# Refining a nanobody against the toxin RelG

A lone phenylalanine sat on a strand of RelG, a toxin from Bacillota, surrounded by aliphatic side chains and bordered by lysines and a glutamate. This patch was the binding site modelled for a 121-residue nanobody. None of these binders was made or assayed, so every structure and outcome is a computed prediction.

Target sequence: MRYNVVFSKTALKQLKKMDNYTKLMLVNWIEKNLGNCEDPRIYGKALKGNLKNQWRYRVGDYRILCNIEDDKLIILVINVGHRREIYK

Starting nanobody: QVQLQESGGGLVQAGGSLRLSCAASGRTDRANSMGWFRQAPGKEREFVAAIRLSSGSTNYADSVKGRFTISRDNAKNTVYLQMNSLKPEDTAVYYCAASSSLYLEVVVDYWGQGTQVTVSS

Structure prediction before any mutation:
């Protein structure tokens, strides 16, 4: 079983506003670690408590917030941003 | 150094169908995804559909799911967009796009010149 990454409209807007270096760094990380993964939870942590499907990943000073849809094998990227901005 | 040439645009009645083609030439070995964006007058260019060339996985904008199908001819470096059940809101210039990334919706490296699709009510 392999997961596909999909981006929300919000995540796409956030990535569009980033400088090219930061955007490519984050996209390359997602591609390498999540792009065809069998276990999307290995490289991150639950966003809060016992949440099975709301996951976050840490890439330098940036965070990637995802909703994992196991029944569809989808990792939905909901937000991407700097650690100081993304938890608001 | 990747050239993208669209064809198949035109005028069609609502409810009709149209098939767009995009032929890639040049250094096509560097593309990992291809697909389509569109831009209606006065609006930002928006993602429509992508296919990841190694896996064949597809991704669609919500507004076109179930009506549009992206496919690839493995032998010809060509992608197609089959557009069914067309609506007036599908009227736009459709651009072929290609990327070295798996995620065309985030990173586009090459654009085509665009082809007009007009859907009359």
């Amino acid at each position: 079983m392999r997961y596909n990454v999909v981006f929300s409209k919000t995540a796409l807007k956030q990535l569009k506003k980033m400088d090219n270096y930061t955007k490519l760094m984050l996209v390359n990380w997602i591609e390498k670690n999540l792009g065809n993964c069998e276990d999307p939870r290995i490289y991150g942590k639950a966003l809060k408590g016992n949440l099975k499907n709301q996951w976050r990943y840490r890439v330098g000073d940036y965070r990637i917030l995802c909703n994992i849809e196991d029944d569809k094998l989808i990792i939905l990227v909901i937000n991407v941003g700097h650690r100081r901005e993304i938890y608001k | 150094q990747v050239q993208l040439q669209e064809s198949g645009g035109g005028l069609v009645q609502a409810g009709g169908s149209l098939r767009l083609s995009c032929a890639a030439s040049g250094r096509t070995d560097r593309a990992n995804s291809m697909g389509w964006f569109r831009q209606a007058p006065g609006k930002e260019r928006e993602f429509v559909a992508a296919i990841r060339l190694s896996s064949g996985s597809t991704n669609y904008a919500d507004s076109v799911k179930g009506r549009f199908t992206i496919s690839r001819d493995n032998a010809k470096n060509t992608v197609y967009l089959q557009m069914n059940s067309l609506k007036p809101e599908d009227t736009a210039v459709y651009y072929c796009a290609a990327s070295s990334s798996l995620y065309l919706e985030v990173v586009v490296d090459y654009w085509g010149q665009g082809t007009q699709v007009t859907v009359s009510s």

Numbering runs sequentially along each chain, without an antibody scheme. Each mutant carried one replacement in the nanobody and was compared with the working design, the best found up to that point.

## Tyrosine 103 to phenylalanine

Tyr103, in CDR3, lay against the target's Val5, Phe7, Val27, Ile30 and Glu31. The phenylalanine variant was predicted to bind more strongly and became the working design. Its ring kept the same neighbors, so the gain may have come from removing a hydroxyl that was costly to bury in mostly nonpolar surroundings.

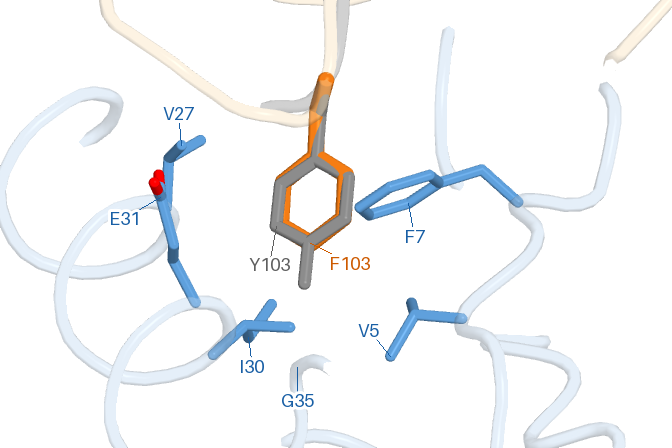
Tyrosine 103 to phenylalanine beside Val5, Phe7, Val27, Ile30 and Glu31, with the old side chain gray, the new one orange and target residues blue. The close-ups each come from a single predicted structure, whose polar contacts are dashed; the description keeps to bonds found in a majority of the models.

## Valine 106 to glutamate

Val106, also in CDR3, rested on the target's Phe7, Leu15, Lys23 and Val27. Modelled against the target, the glutamate variant showed a large loss in affinity. No reliable binding arrangement emerged, probably because this greasy pocket was a poor place for a charge.

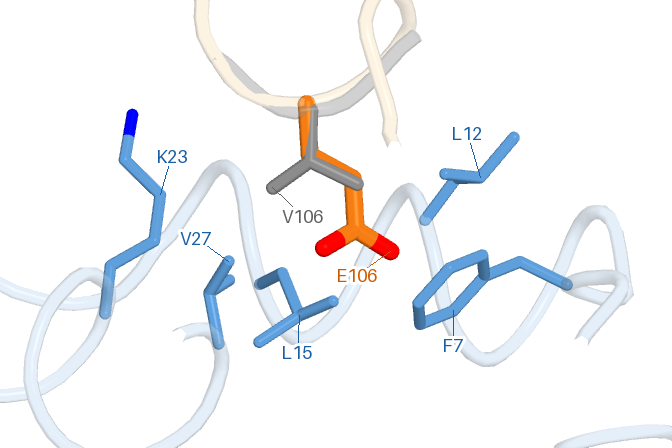
Valine 106 to glutamate, overlaid on the earlier pose, with target Phe7, Leu12, Leu15, Lys23 and Val27.

## Valine 106 to glycine

The same valine, seated between target Phe7 and Val27, was next replaced with glycine. The predicted bond with the target was far weaker than in the working design, and the nanobody's placement was again uncertain. Losing the side chain presumably emptied the pocket and loosened the loop.

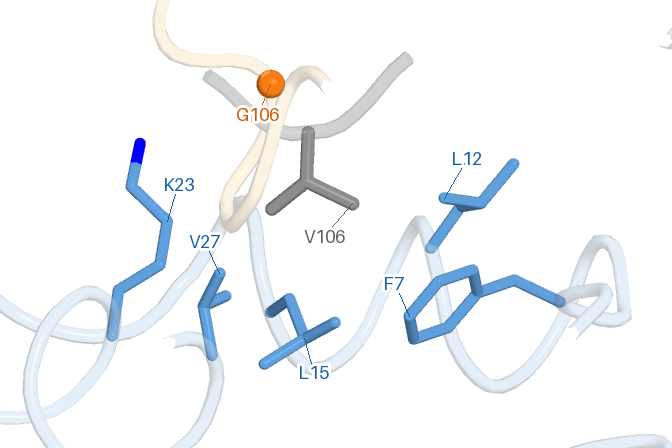
Valine 106 to glycine, overlaid on the earlier pose, with target Phe7, Leu12, Leu15, Lys23 and Val27.

## Serine 54 to leucine

Ser54, in CDR2, had no lasting contact with RelG. The model indicated impaired binding for the leucine mutant. Leucine found no steady partner either, so the contacts left the loss unexplained.

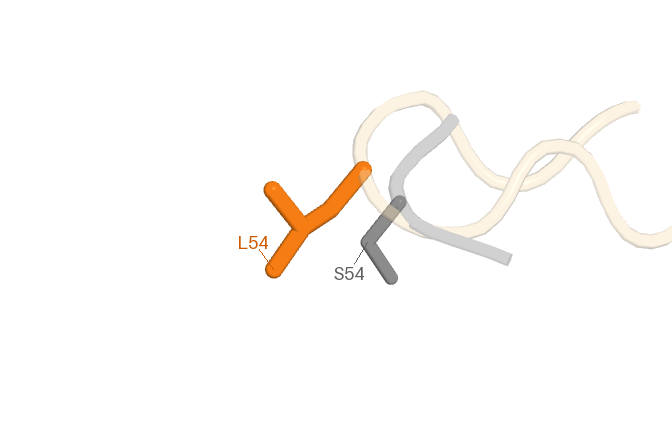
Serine 54 to leucine, with no target residue near enough to draw.

## Serine 57 to glycine

Ser57, further along CDR2, only grazed the target's Asn4. The glycine mutant was expected to bind less avidly than the working design. The faint contact persisted, and added backbone flexibility was one possible cause of the decline.

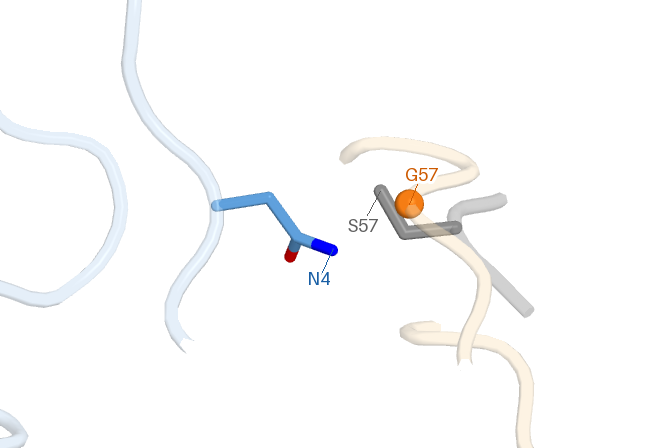
Serine 57 to glycine beside target Asn4.

## Arginine 52 to histidine

Arg52, in CDR2, formed hydrogen bonds with the target's Asn4 and the backbone of its Val5. When histidine was introduced, predicted binding fell sharply. Both bonds disappeared, as did one between the nanobody's Leu102 backbone and target Glu31. Histidine, shorter and usually uncharged, probably could not reach the strand.

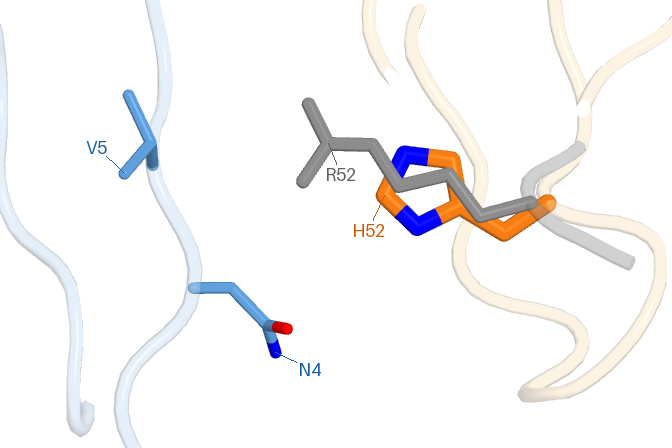
Arginine 52 to histidine near target Asn4 and Val5.

## Phenylalanine 103 to leucine

The nanobody's Phe103 spanned the target from Val5 and Phe7 across to Val27, Ile30 and Glu31. The leucine variant was predicted to bind much less strongly.

The pose shifted, leaving leucine against target Phe7, Leu12 and Val27. Salt bridges formed from nanobody Asp62 and Glu105 to target Lys9 and Lys16, respectively, but Glu44 lost its bridge to Lys16 and Arg52 its bond to Val5. Hydrophobicity alone evidently could not substitute for a broad, flat ring.

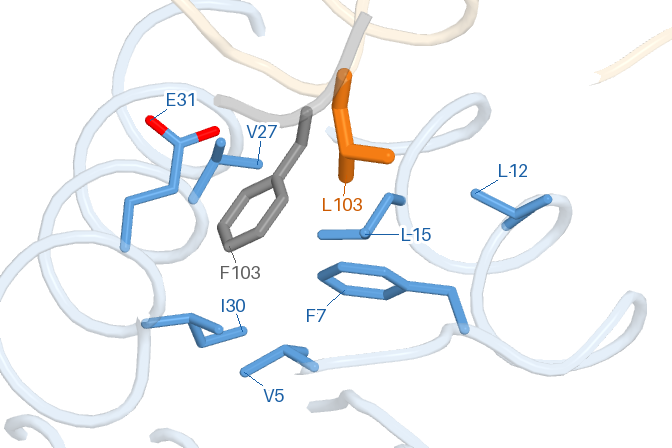
Phenylalanine 103 to leucine among target Val5, Phe7, Leu12, Leu15, Val27, Ile30 and Glu31.

## Valine 107 to isoleucine

Val107, in CDR3, leaned on the target's Leu24 and Val27. The isoleucine variant showed essentially no change in computed affinity, and valine stayed. Isoleucine met the same partners, suggesting that its extra carbon was accommodated without adding useful contact.

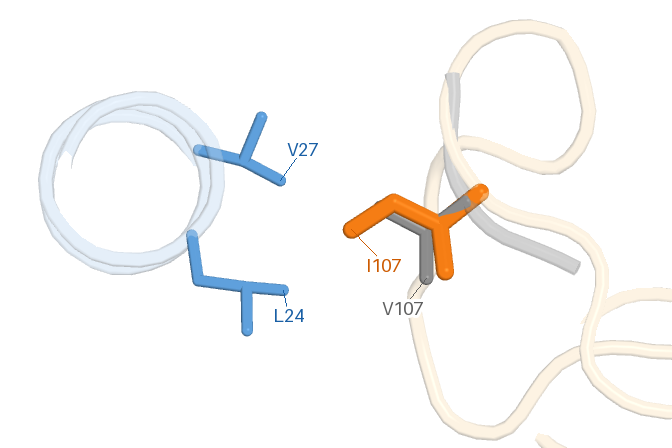
Valine 107 to isoleucine beside target Leu24 and Val27.

## Phenylalanine 103 to glutamine

Glutamine next replaced the ring that covered target Val5, Phe7 and their helical neighbors. In this variant, the modelled bond with the target was far weaker, and no dependable pose was found. A flexible, polar amide probably offered neither the shape nor the nonpolar surface the patch required.

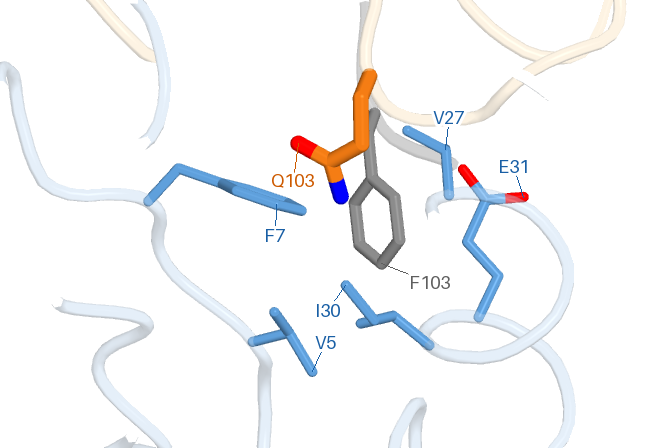
Phenylalanine 103 to glutamine with target Val5, Phe7, Val27, Ile30 and Glu31.

## Arginine 52 to lysine

Arg52, still bonded to target Asn4 and Val5, was replaced with lysine. The model reported roughly unaltered binding, and arginine was retained. Lysine preserved both hydrogen bonds, while nanobody Leu102 gained contact with target Gly35 and Val107 parted from Leu24. Considered alongside histidine, this suggested that a long, positively charged donor mattered more than arginine itself.

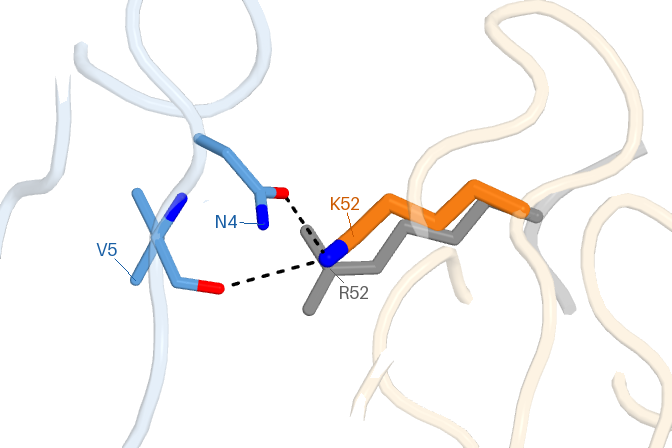
Arginine 52 to lysine near target Asn4 and Val5.

## Leucine 102 to glutamine

Leu102, in CDR3, lay against the target's Glu31 and hydrogen-bonded to it through the main chain. The glutamine mutant was expected to bind about as well as the working design, which kept its leucine. Both interactions survived, plausibly because a backbone bond makes few demands on the side chain.

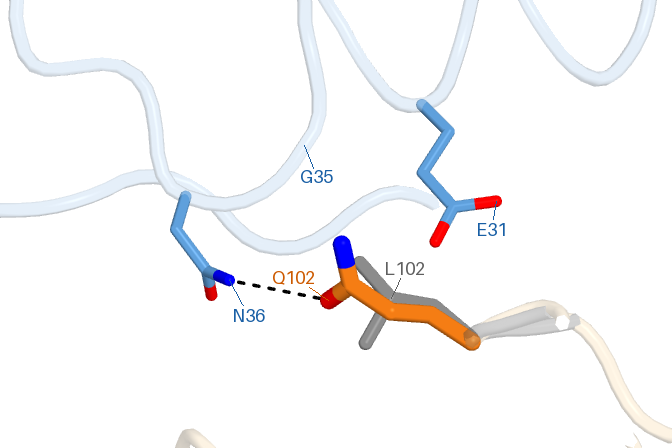
Leucine 102 to glutamine beside target Glu31, Gly35 and Asn36.

## Valine 106 to leucine

Val106 still occupied the pocket lined by target Phe7, Leu15, Lys23 and Val27. When leucine was introduced, predicted binding improved, and this mutant became the working design.

Leucine kept Phe7, Leu15 and Val27 as neighbors and also reached Leu12 and Lys16, while its backbone hydrogen-bonded to Lys23. Fuller occupation of the pocket apparently outweighed the loss of nanobody Glu44's salt bridge to Lys16 and Glu105's contact with Phe7.

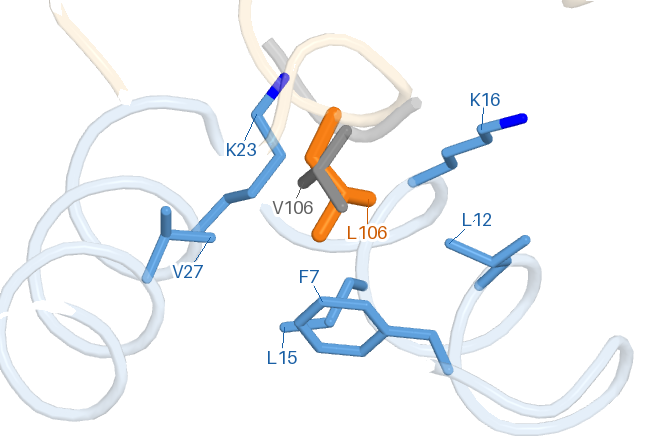
Valine 106 to leucine among target Phe7, Leu12, Leu15, Lys16, Lys23 and Val27.

## Serine 57 to phenylalanine

In the updated working design, Ser57 formed a hydrogen bond with target Asn4. The phenylalanine variant was predicted to bind more strongly and was carried forward. Its ring gave up that bond and settled over Asn4 and Val6. Covering more of the strand, which glycine could not do, was probably worth more than a small polar contact.

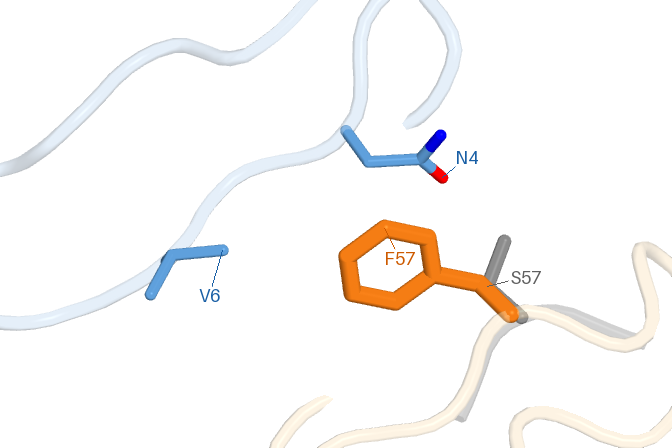
Serine 57 to phenylalanine beside target Asn4 and Val6.

## Serine 54 to lysine

Ser54 still had no steady partner on the target. The lysine variant showed little change in computed affinity and was not adopted. Like leucine, lysine failed to engage RelG, and the contacts did not reveal why the two fared differently.

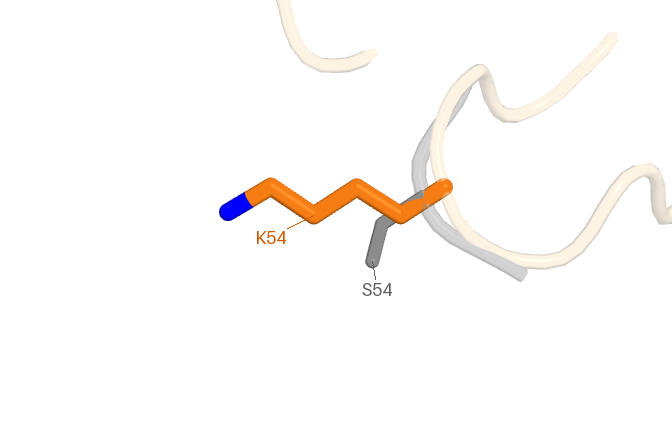
Serine 54 to lysine, with no target residue near enough to draw.

## Phenylalanine 103 to methionine

Phe103 continued to contact target Val5, Phe7, Val27, Ile30 and Glu31. In the methionine variant, the predicted bond with the target was far weaker than in the working design. Methionine lost only Ile30 from that set, and nanobody Glu105 gained contact with target Leu12. Touching similar residues was apparently insufficient without the rigid face of an aromatic ring.

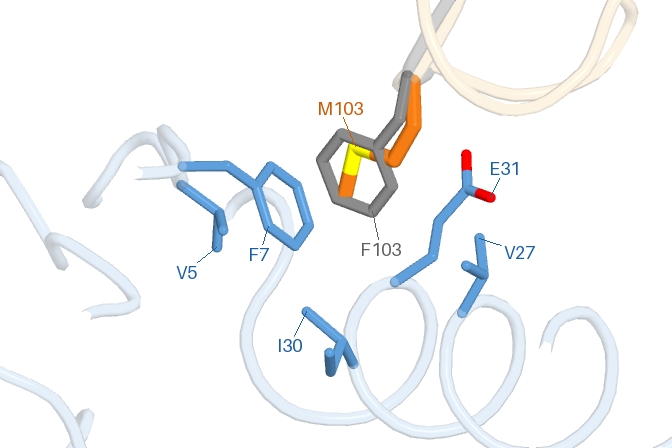
Phenylalanine 103 to methionine with target Val5, Phe7, Val27, Ile30 and Glu31.

## Serine 101 to glutamine

Ser101, in CDR3, donated a hydrogen bond to target Glu31. The model indicated severely impaired binding for the glutamine mutant. The pose moved, glutamine merely brushed target Asn4, and nanobody Val107 lost contact with Leu24. The longer side chain probably could not fit where serine had made its short-range bond.

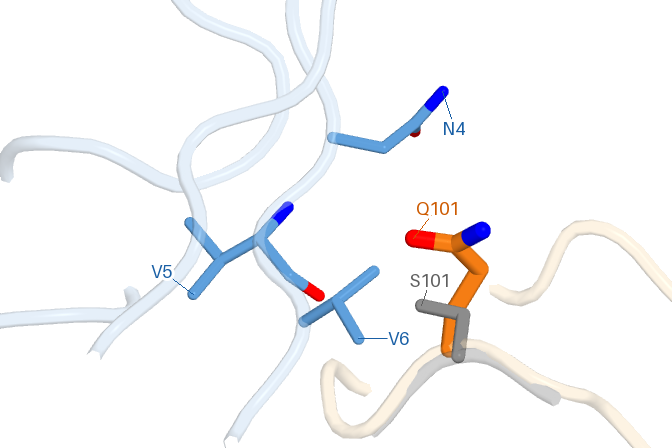
Serine 101 to glutamine, with the old binder overlaid on the new pose, near target Asn4, Val5 and Val6.

## The final design

The best design combined tyrosine 103 to phenylalanine, valine 106 to leucine and serine 57 to phenylalanine. Its interface was modelled with confidence, and its predicted binding was far better than that of the starting nanobody.

Final nanobody: QVQLQESGGGLVQAGGSLRLSCAASGRTDRANSMGWFRQAPGKEREFVAAIRLSSGFTNYADSVKGRFTISRDNAKNTVYLQMNSLKPEDTAVYYCAASSSLFLELVVDYWGQGTQVTVSS

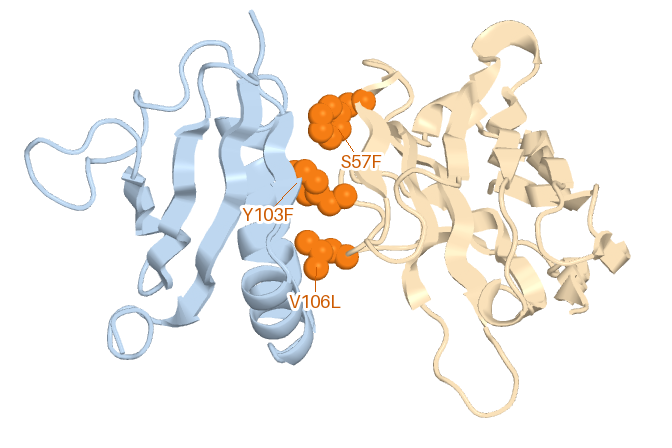
The final complex, with the target pale blue, the nanobody pale orange and side chains that differ from the start shown as orange spheres.

## What RelG wants from a binder

The predictions favored a hydrophobic core built from CDR3 around the target's Phe7. Nanobody position 103 needed an aromatic ring, preferably phenylalanine, and position 106 did best with leucine. Beside them, valine or isoleucine served at 107, against target Leu24.

Along the target's strand, the models preferred phenylalanine at nanobody position 57 and a long cationic donor, arginine or lysine, at 52. Target Glu31 was held by the nanobody's small Ser101 and the backbone of residue 102, whose side chain could be leucine or glutamine. Framework Asp62 paired with target Lys9 in the final model, although its contribution was never isolated.

The predictions argued against nonaromatic residues at 103, glutamate or glycine at 106, histidine at 52, glycine at 57 and a longer side chain such as glutamine at 101. Position 54 offered no gain, and leucine there was unfavorable. Overall, they favored closely fitting nonpolar side chains that left the bonds to target Val5 and Glu31 intact.